# Redesigning a nanobody against a plant SKP1-like protein

The nanobody in this study covers a largely helical surface of an SKP1-like protein from land plants, where aliphatic and aromatic side chains lie among polar and charged ones.

Target sequence: MAEQRVKLRSSDDEMFEVDEAVAFESQAVKNMIEDTGKDAVIPLPNVSSKILAKVIEYCKYHVDNQKQGEDKPPASEDEIKAWDADFVKVDQATLFDLILFNIKNDFTPEEEEEVRRENQWAFE

Starting nanobody sequence: EVQLVESGGGQVETGGSLRLSCQASGSIDDFLVMAWFRQRPGKEREFVATIIIADGTPTYGSSVKGRFTISRDNAKSTVYLQMNSLKPEDTAVYYCYAFALLPNSWGQGTQVTVSS

Co-folded model of the target and the binder:
């Protein structure tokens, strides 16, 4: 059975398939998988496909290069830092959306919507 | 794990100044962005200022632009928020935040009270 993958749906209804191990790095996503079942699509109503793709890219890179066993050489500190620096070369609105996603477990969906309204200057 | 400790809060009159410090328990070179948030009474947390650690580029919320300055001192593992021309509307708990994606870090907050 293909139980290694989970399906995520962004707020704009794009579908993403990710390894279960990568998805389980997010406690919020892990809880949704456990509540919904891993054969179900896991909705993420507060994150667009653009942002979710970047979150998955970051999570997968860092899980693969920091969580892998000792039998595989990890990326060097310099390689990881260079990758991270390039990753944040994005417009300001994208950067703020990444930050908000990372702290979403401190915000309810209602709180996140209010934070967006109060910080609308960042999303122009 | 890196811990963040804010300091420099306090009570000040309208028009006054304060400087907040956020000291990290380890090097800040590993973070992508550090930021100040605040939570005003009856409001949710809002962004105040951010700084990209690699190049020092700051951003500011519209309500604080021109009055607040964010800066960093990597050698001291510290980020600062210089707050000038303070108004009663700036009364809030100010939080330092470090963004490194898995994991992130918050400080515990420092109170700023601006009396009229």
């Amino acid at each position: 059975m293909a139980e290694q993958r989970v399906k995520l749906r962004s707020s704009d209804d794009e579908m993403f398939e990710v390894d279960e191990a990568v998805a389980f790095e997010s406690q919020a996503v892990k809880n949704m998988i456990e509540d919904t079942g891993k054969d179900a699509v896991i909705p993420l109503p507060n994150v667009s496909s653009k942002i979710l793709a970047k979150v998955i890219e970051y999570c997968k890179y860092h899980v693969d290069n920091q969580k892998q066993g000792e039998d595989k050489p990890p990326a060097s500190e310099d390689e990881i830092k260079a990758w991270d620096a390039d990753f944040v070369k994005v417009d300001q609105a994208t950067l703020f959306d990444l930050i908000l996603f990372n702290i979403k477990n401190d915000f309810t969906p209602e709180e996140e919507e209010e934070v967006r309204r109060e910080n609308q200057w960042a999303f122009e | 794990e890196v811990q963040l400790v804010e300091s420099g809060g306090g009570q000040v009159e309208t028009g006054g100044s304060l400087r907040l410090s956020c000291q990290a328990s380890g090097s800040i070179d590993d973070f992508l962005v550090m930021a100040w948030f605040r939570q005003r009474p009856g409001k949710e947390r809002e962004f105040v200022a951010t700084i990209i650690i690699a190049d020092g580029t700051p951003t500011y919320g519209s309500s604080v632009k021109g009055r607040f300055t964010i800066s960093r001192d990597n050698a001291k593992s510290t980020v600062y928020l210089q707050m000038n021309s303070l108004k009663p509307e700036d009364t809030a708990v100010y939080y330092c935040y470090a963004f490194a994606l898995l994991p992130n870090s918050w400080g515990q907050g420092t109170q700023v009270t601006v009396s009229s």

Residues are numbered sequentially along each chain, not by an antibody scheme. All structures and binding outcomes here are predictions, with no experimental measurements behind them.

In the starting complex, the binder's CDR3 loop sets Tyr97, Phe99 and Leu101 against target Tyr58, Phe87, Leu98, Ile99, Asn102 and Ile103. CDR1 meets target Lys81, Asp84, Val88 and Leu95, while CDR2 and the framework add further contacts. Each variant is built on the baseline, the best design so far, and compared with it.

1. V33R+Y97W+L101M is, by the model's reckoning, a weaker binder than the starting design, which remains the baseline. Originally, binder Val33 rests against target Leu95, binder Tyr97 against target Ile99 and Ile103, and binder Leu101 against target Tyr58, Phe87 and Asn102. The variant cannot be placed reliably on the target. Added charge or bulk may disturb these mostly nonpolar contacts, but no single replacement can be blamed.

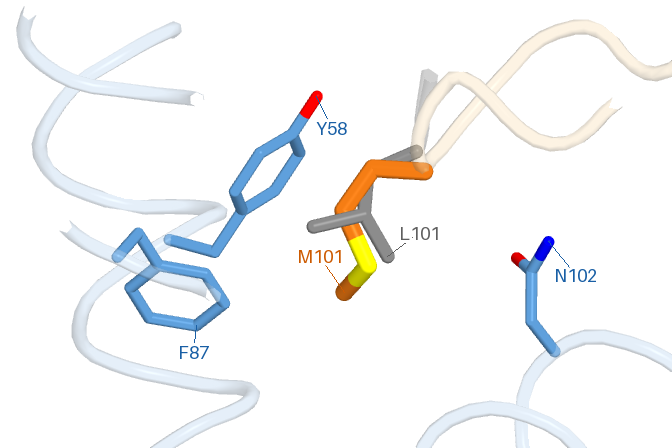
L101M is shown beside target Tyr58, Phe87 and Asn102, with the old side chain gray, the new one orange and target residues blue. These views use one predicted model apiece and draw its polar contacts as dashes; the description keeps to bonds found in a majority of the models.

2. L32Q improves predicted engagement of the target and enters the baseline. In CDR1, leucine lies against target Asp84 and Val88. Glutamine keeps both contacts and adds a hydrogen bond to the backbone of Asp84, while binder Leu102 gains contact with target Ser26. The amide probably suits this partly polar site because it can donate a hydrogen bond, which a leucine side chain cannot.

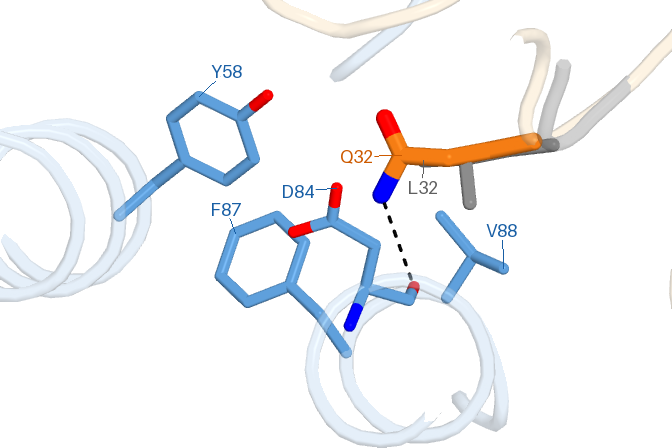
L32Q is shown with target Tyr58, Asp84, Phe87 and Val88.

3. Q32W+F99R+L101Y has far lower computed affinity than the baseline and is discarded. It removes the new CDR1 amide and puts a charge where binder Phe99 meets target Leu98, Ile99 and Asn102. It also enlarges binder Leu101, which in this baseline sits among target Val55, Tyr58, Phe87 and Phe101. Any of these changes could be costly, and no dependable structure emerges to distinguish them.

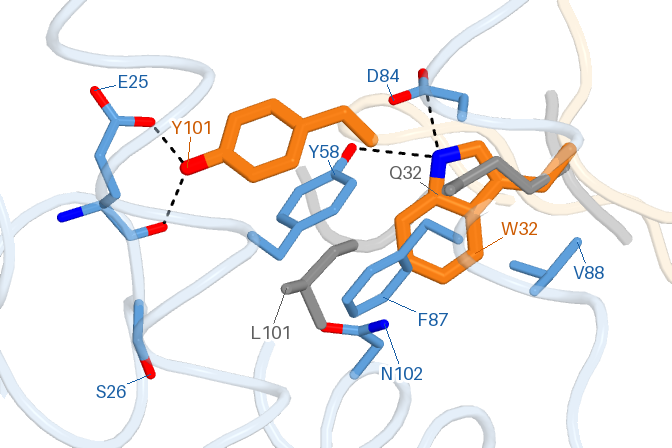
L101Y and Q32W are shown with target residues including Tyr58, Asp84, Phe87 and Val88.

4. A100S brings no real departure from the baseline in predicted affinity, so alanine stays. This CDR3 residue hydrogen-bonds to target Asn102 through its backbone, as does serine. The new hydroxyl also bonds to target Tyr58, but binder Leu102 loses contact with target Ser26, and the two changes may offset each other.

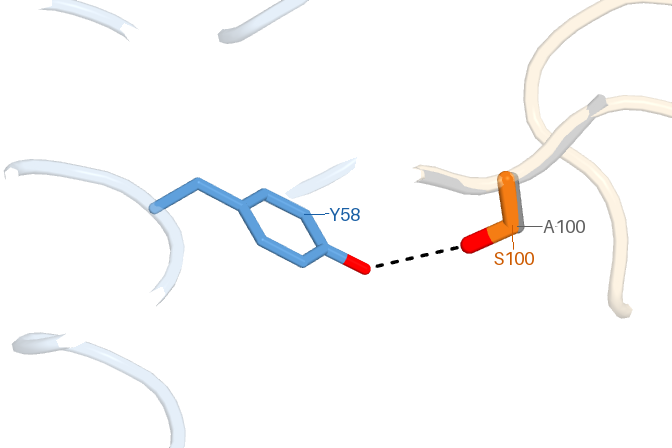
A100S is shown beside target Tyr58.

5. F99S is modelled as a far weaker binder than the baseline and is rejected. The phenylalanine ring in CDR3 lies across target Leu98, Ile99 and Asn102, and without it the binder's placement becomes uncertain. Because this replacement is made alone, the loss belongs to position 99. Serine is presumably too small and polar to cover the same patch.

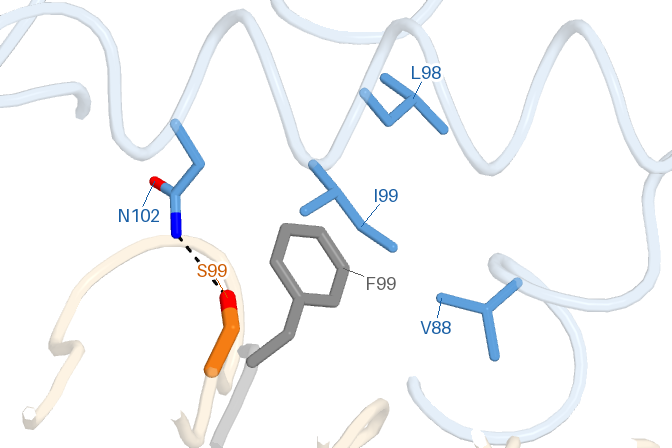
F99S is shown with target Val88, Leu98, Ile99 and Asn102.

6. T59N+F99S+L101I results in a loss of predicted engagement, and the baseline stands. Binder Ser99 hydrogen-bonds to target Asn102 but lacks the ring's contacts with target Leu98 and Ile99. Binder Ile101 keeps target Tyr58 and Phe87 while trading Val55 and Phe101 for Val88, and Asn59 in CDR2 meets target Gln92 more fully than threonine does. The penalty is milder than for F99S alone, suggesting partial compensation by one or both accompanying replacements.

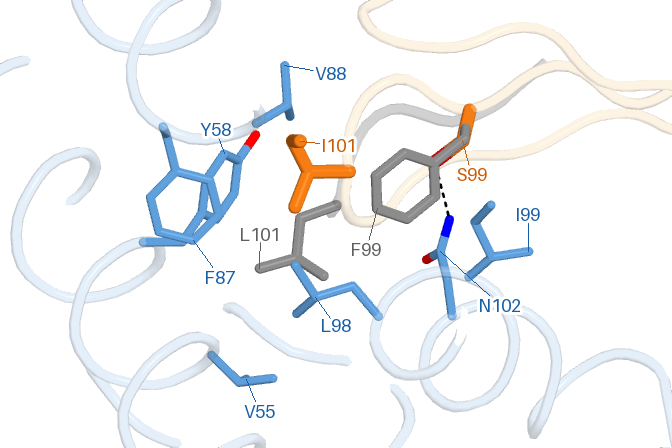
L101I and F99S are shown with target residues including Tyr58, Phe87, Leu98, Ile99 and Asn102.

7. A54N+Y97R+N104L has lower expected affinity than the baseline and is set aside. Binder Arg97 still reaches target Ile99 but loses the tyrosine's contact with Ile103. In CDR2, Asn54 exchanges alanine's marginal contact with target Ala85 for a hydrogen bond to the backbone of target Lys81, while binder residue 104 only grazes target Asn102 before and after. The whole nanobody shifts, and its Gln32 and Phe47 lose hydrogen bonds. Losing the ring at 97 is a plausible cause, though it is not isolated here.

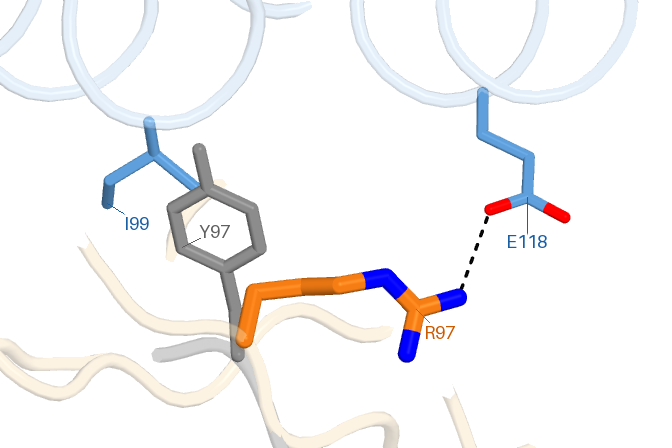
Y97R is shown with target Ile99 and Glu118, with the old binder superimposed on the new pose.

8. T50V+Y97E+L101N shows a steep decline from the baseline in predicted affinity and is dropped. Binder Thr50 in CDR2 has no persistent target contact, whereas binder Tyr97 covers target Ile99 and Ile103, and binder Leu101 sits in the cluster around target Phe87. No trustworthy complex is obtained. Burying a carboxylate or an amide against such nonpolar surfaces would cost hydration, which may explain the result.

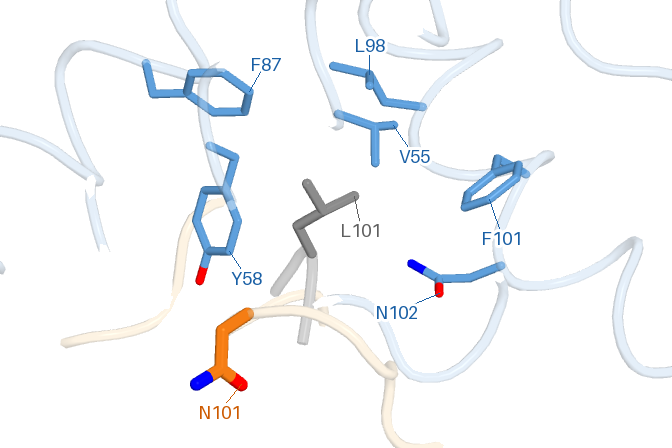
L101N is shown with target residues including Val55, Tyr58, Phe87 and Phe101.

9. L101V+L102R+P103R is, by the model's estimate, a far stronger binder, and all three CDR3 replacements pass into the baseline. Binder Val101 gives up target Phe101 but retains Val55, Tyr58 and Phe87, along with its backbone bond to target Asn102. Where binder Leu102 simply leans on target Glu25, Ser26 and Tyr58, arginine forms a salt bridge with Glu25, a hydrogen bond to target His62 and a backbone-to-backbone bond with target Gln27, still touching Tyr58. Binder Arg103 only brushes target Asn102, where proline has no lasting contact. Elsewhere, binder Asp55 gains a salt bridge with target Lys89. Arg102 offers the most obvious chemical explanation, but the gain belongs to the combination.

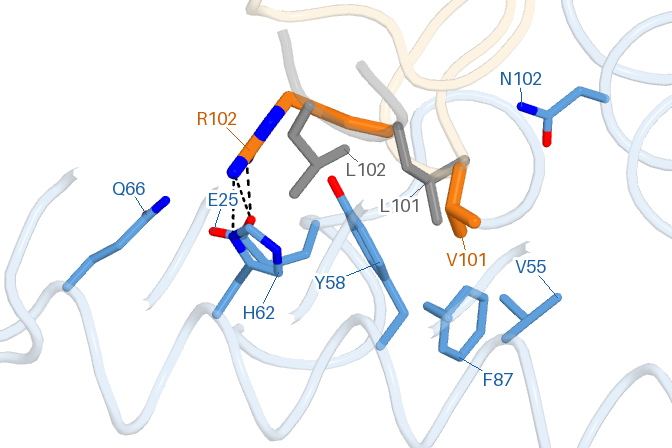
L101V and L102R are shown with target residues including Glu25, Val55, Tyr58, His62 and Phe87.

10. T59N+V101T+R103S causes a large loss of computed engagement and is not kept. Threonine resembles valine in shape, yet binder Thr101 holds only target Tyr58, losing Val55, Phe87 and the backbone bond to target Asn102. Binder Arg102 also loses its bond to target Gln27. Binder Asn59 lets go of target Gln92, and binder Ser103 remains as peripheral as arginine. A hydroxyl in the nonpolar cluster may unseat the loop, although the other replacements could contribute.

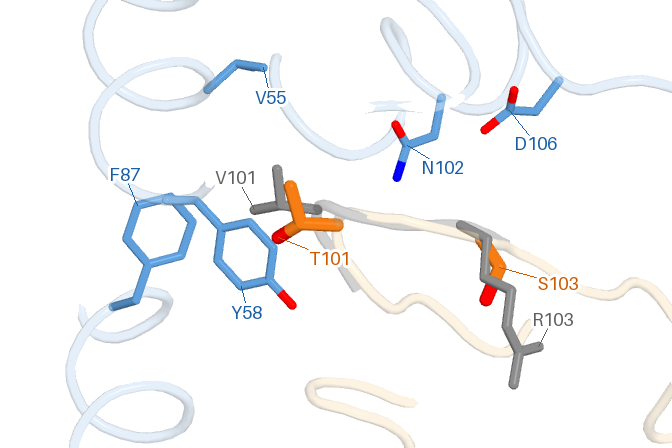
V101T and R103S are shown with target Val55, Tyr58, Phe87, Asn102 and Asp106.

11. I52L+I53T+Y97F has higher predicted affinity and becomes the baseline. Binder Phe97 covers target Ile99 and Ile103 just as tyrosine does. In CDR2, Leu52 adds a glancing contact with target Leu95 to those with Val88 and Lys89, residue 53 still has no steady partner, and Ala54 loses target Ala85. These contacts do not clearly explain the gain, though shedding a hydroxyl near two isoleucines may help.

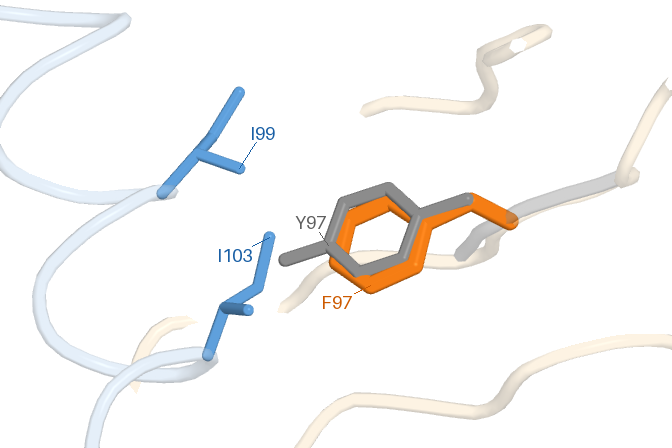
Y97F is shown with target Ile99 and Ile103, with the old binder superimposed on the new pose.

12. A100S, made on this newer baseline, leaves expected affinity essentially unchanged and is not adopted. The binder's backbone bond to target Asn102 persists, and this time the hydroxyl finds no target partner. The position appears to contribute mainly through its backbone.

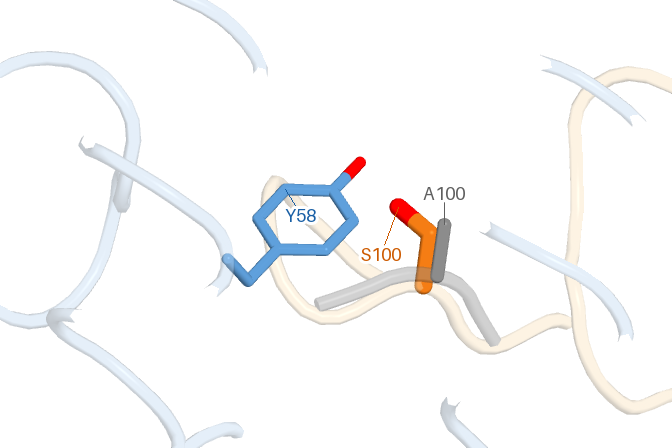
A100S is shown next to target Tyr58.

13. Q32R is predicted to bind far more weakly than the baseline, so glutamine stays. Arginine keeps contact with target Asp84 and Val88 but exchanges the hydrogen bond to the Asp84 backbone for a salt bridge with its side chain. Meanwhile, binder Ala100 and Val101 lose their backbone bonds to target Asn102, and Val101 parts from target Val55. The longer side chain seems to gain its ion pair at the expense of CDR3 seating.

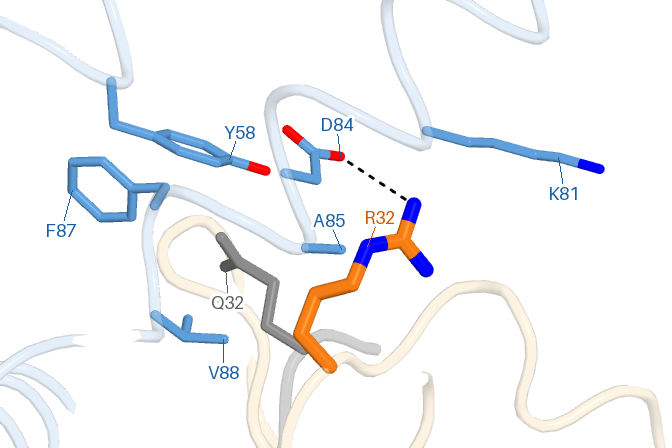
Q32R is shown with target residues including Lys81, Asp84, Phe87 and Val88.

14. Q32F+F97L+F99Q sharply reduces modelled engagement, leaving the baseline in place. The binder loses the amide that bonds to target Asp84 and both rings that cover target Leu98, Ile99 and Ile103. Its position is too uncertain for new contacts to be read. The result agrees with the cost of a polar residue at 99 seen earlier, without isolating it.

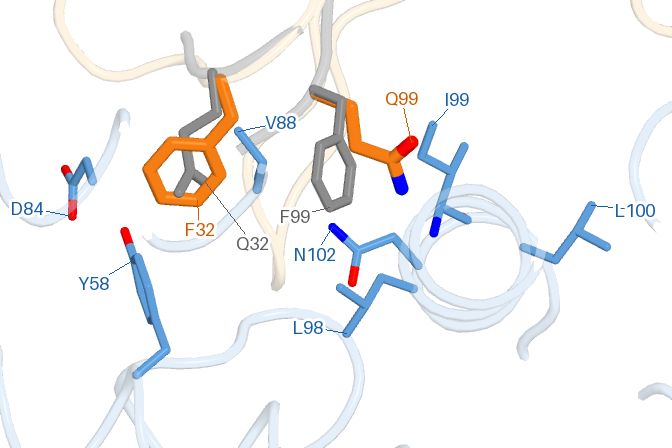
Q32F and F99Q are shown with target residues including Asp84, Val88, Leu98 and Ile99, with the variant superimposed on the earlier design's pose.

15. F97Y+F99W+N104Y has much lower computed affinity than the baseline and is rejected. Binder Tyr97 keeps target Ile99 and Ile103, and binder Trp99 adds target Val88 to the phenylalanine's contacts. Binder Tyr104, replacing a loosely engaged asparagine, lies against target Asn102 and hydrogen-bonds to target Asp106. These additions do not explain the loss. Binder Val101 does lose target Val55, which suggests that larger rings may displace the loop.

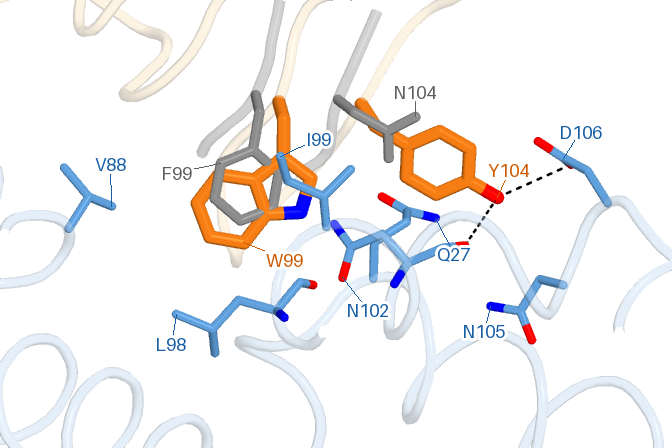
F99W and N104Y are shown with target residues including Val88, Leu98, Ile99, Asn102 and Asp106.

16. F97V produces a large decline from the baseline in predicted affinity, and phenylalanine is retained. Valine makes no stable contact with target Ile99 or Ile103. Binder Gln32 also loses its bond to target Asp84, and binder Arg102 its contact with target Tyr58, although binder Asn104 gains a bond to target Asn102. Hydrophobicity alone is apparently insufficient at 97, where the side chain must also reach the surface.

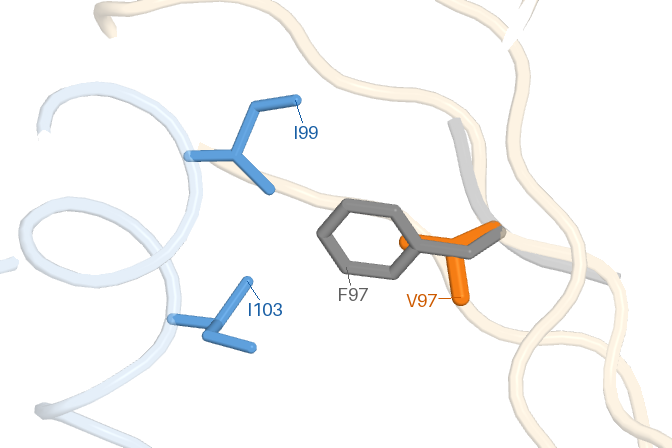
F97V is shown with target Ile99 and Ile103.

The best design overall is variant 11, which carries L32Q+I52L+I53T+Y97F+L101V+L102R+P103R. It is predicted to bind far better than the starting nanobody, and its interface is modelled with confidence.

Final nanobody sequence: EVQLVESGGGQVETGGSLRLSCQASGSIDDFQVMAWFRQRPGKEREFVATILTADGTPTYGSSVKGRFTISRDNAKSTVYLQMNSLKPEDTAVYYCFAFAVRRNSWGQGTQVTVSS

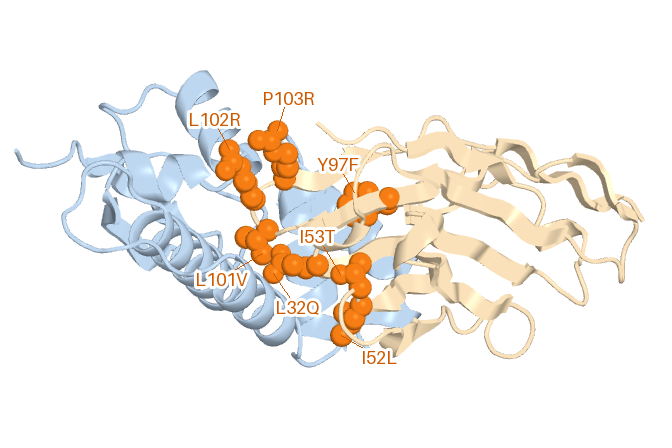
The whole final complex is shown with the target pale blue, the binder pale orange and side chains that differ from the start as orange spheres.

The predictions favor a binder whose CDR3 covers the target's nonpolar surface with closely sized side chains. That means phenylalanine at 97 over target Ile99 and Ile103, phenylalanine at 99 over target Leu98 and Ile99, and an aliphatic residue such as valine at 101 against target Val55, Tyr58 and Phe87. Alanine or serine serves at binder position 100, where the loop's backbone bonds to target Asn102. Binder Val33, Phe37, Phe47 and Trp106 extend the nonpolar contact.

Around this core, the favored polar partners are binder Gln32 for the backbone of target Asp84 and, as part of a combination, binder Arg102 for target Glu25, accompanied by binder Asp55 pairing with target Lys89. In the binder, the predictions most clearly disfavor arginine at 32, valine at 97 and serine at 99. Less directly, they argue against charge at 97 or 99, polar side chains at 101, and larger rings at any of these three positions. A new contact is unlikely to help if it loosens those that CDR3 already makes.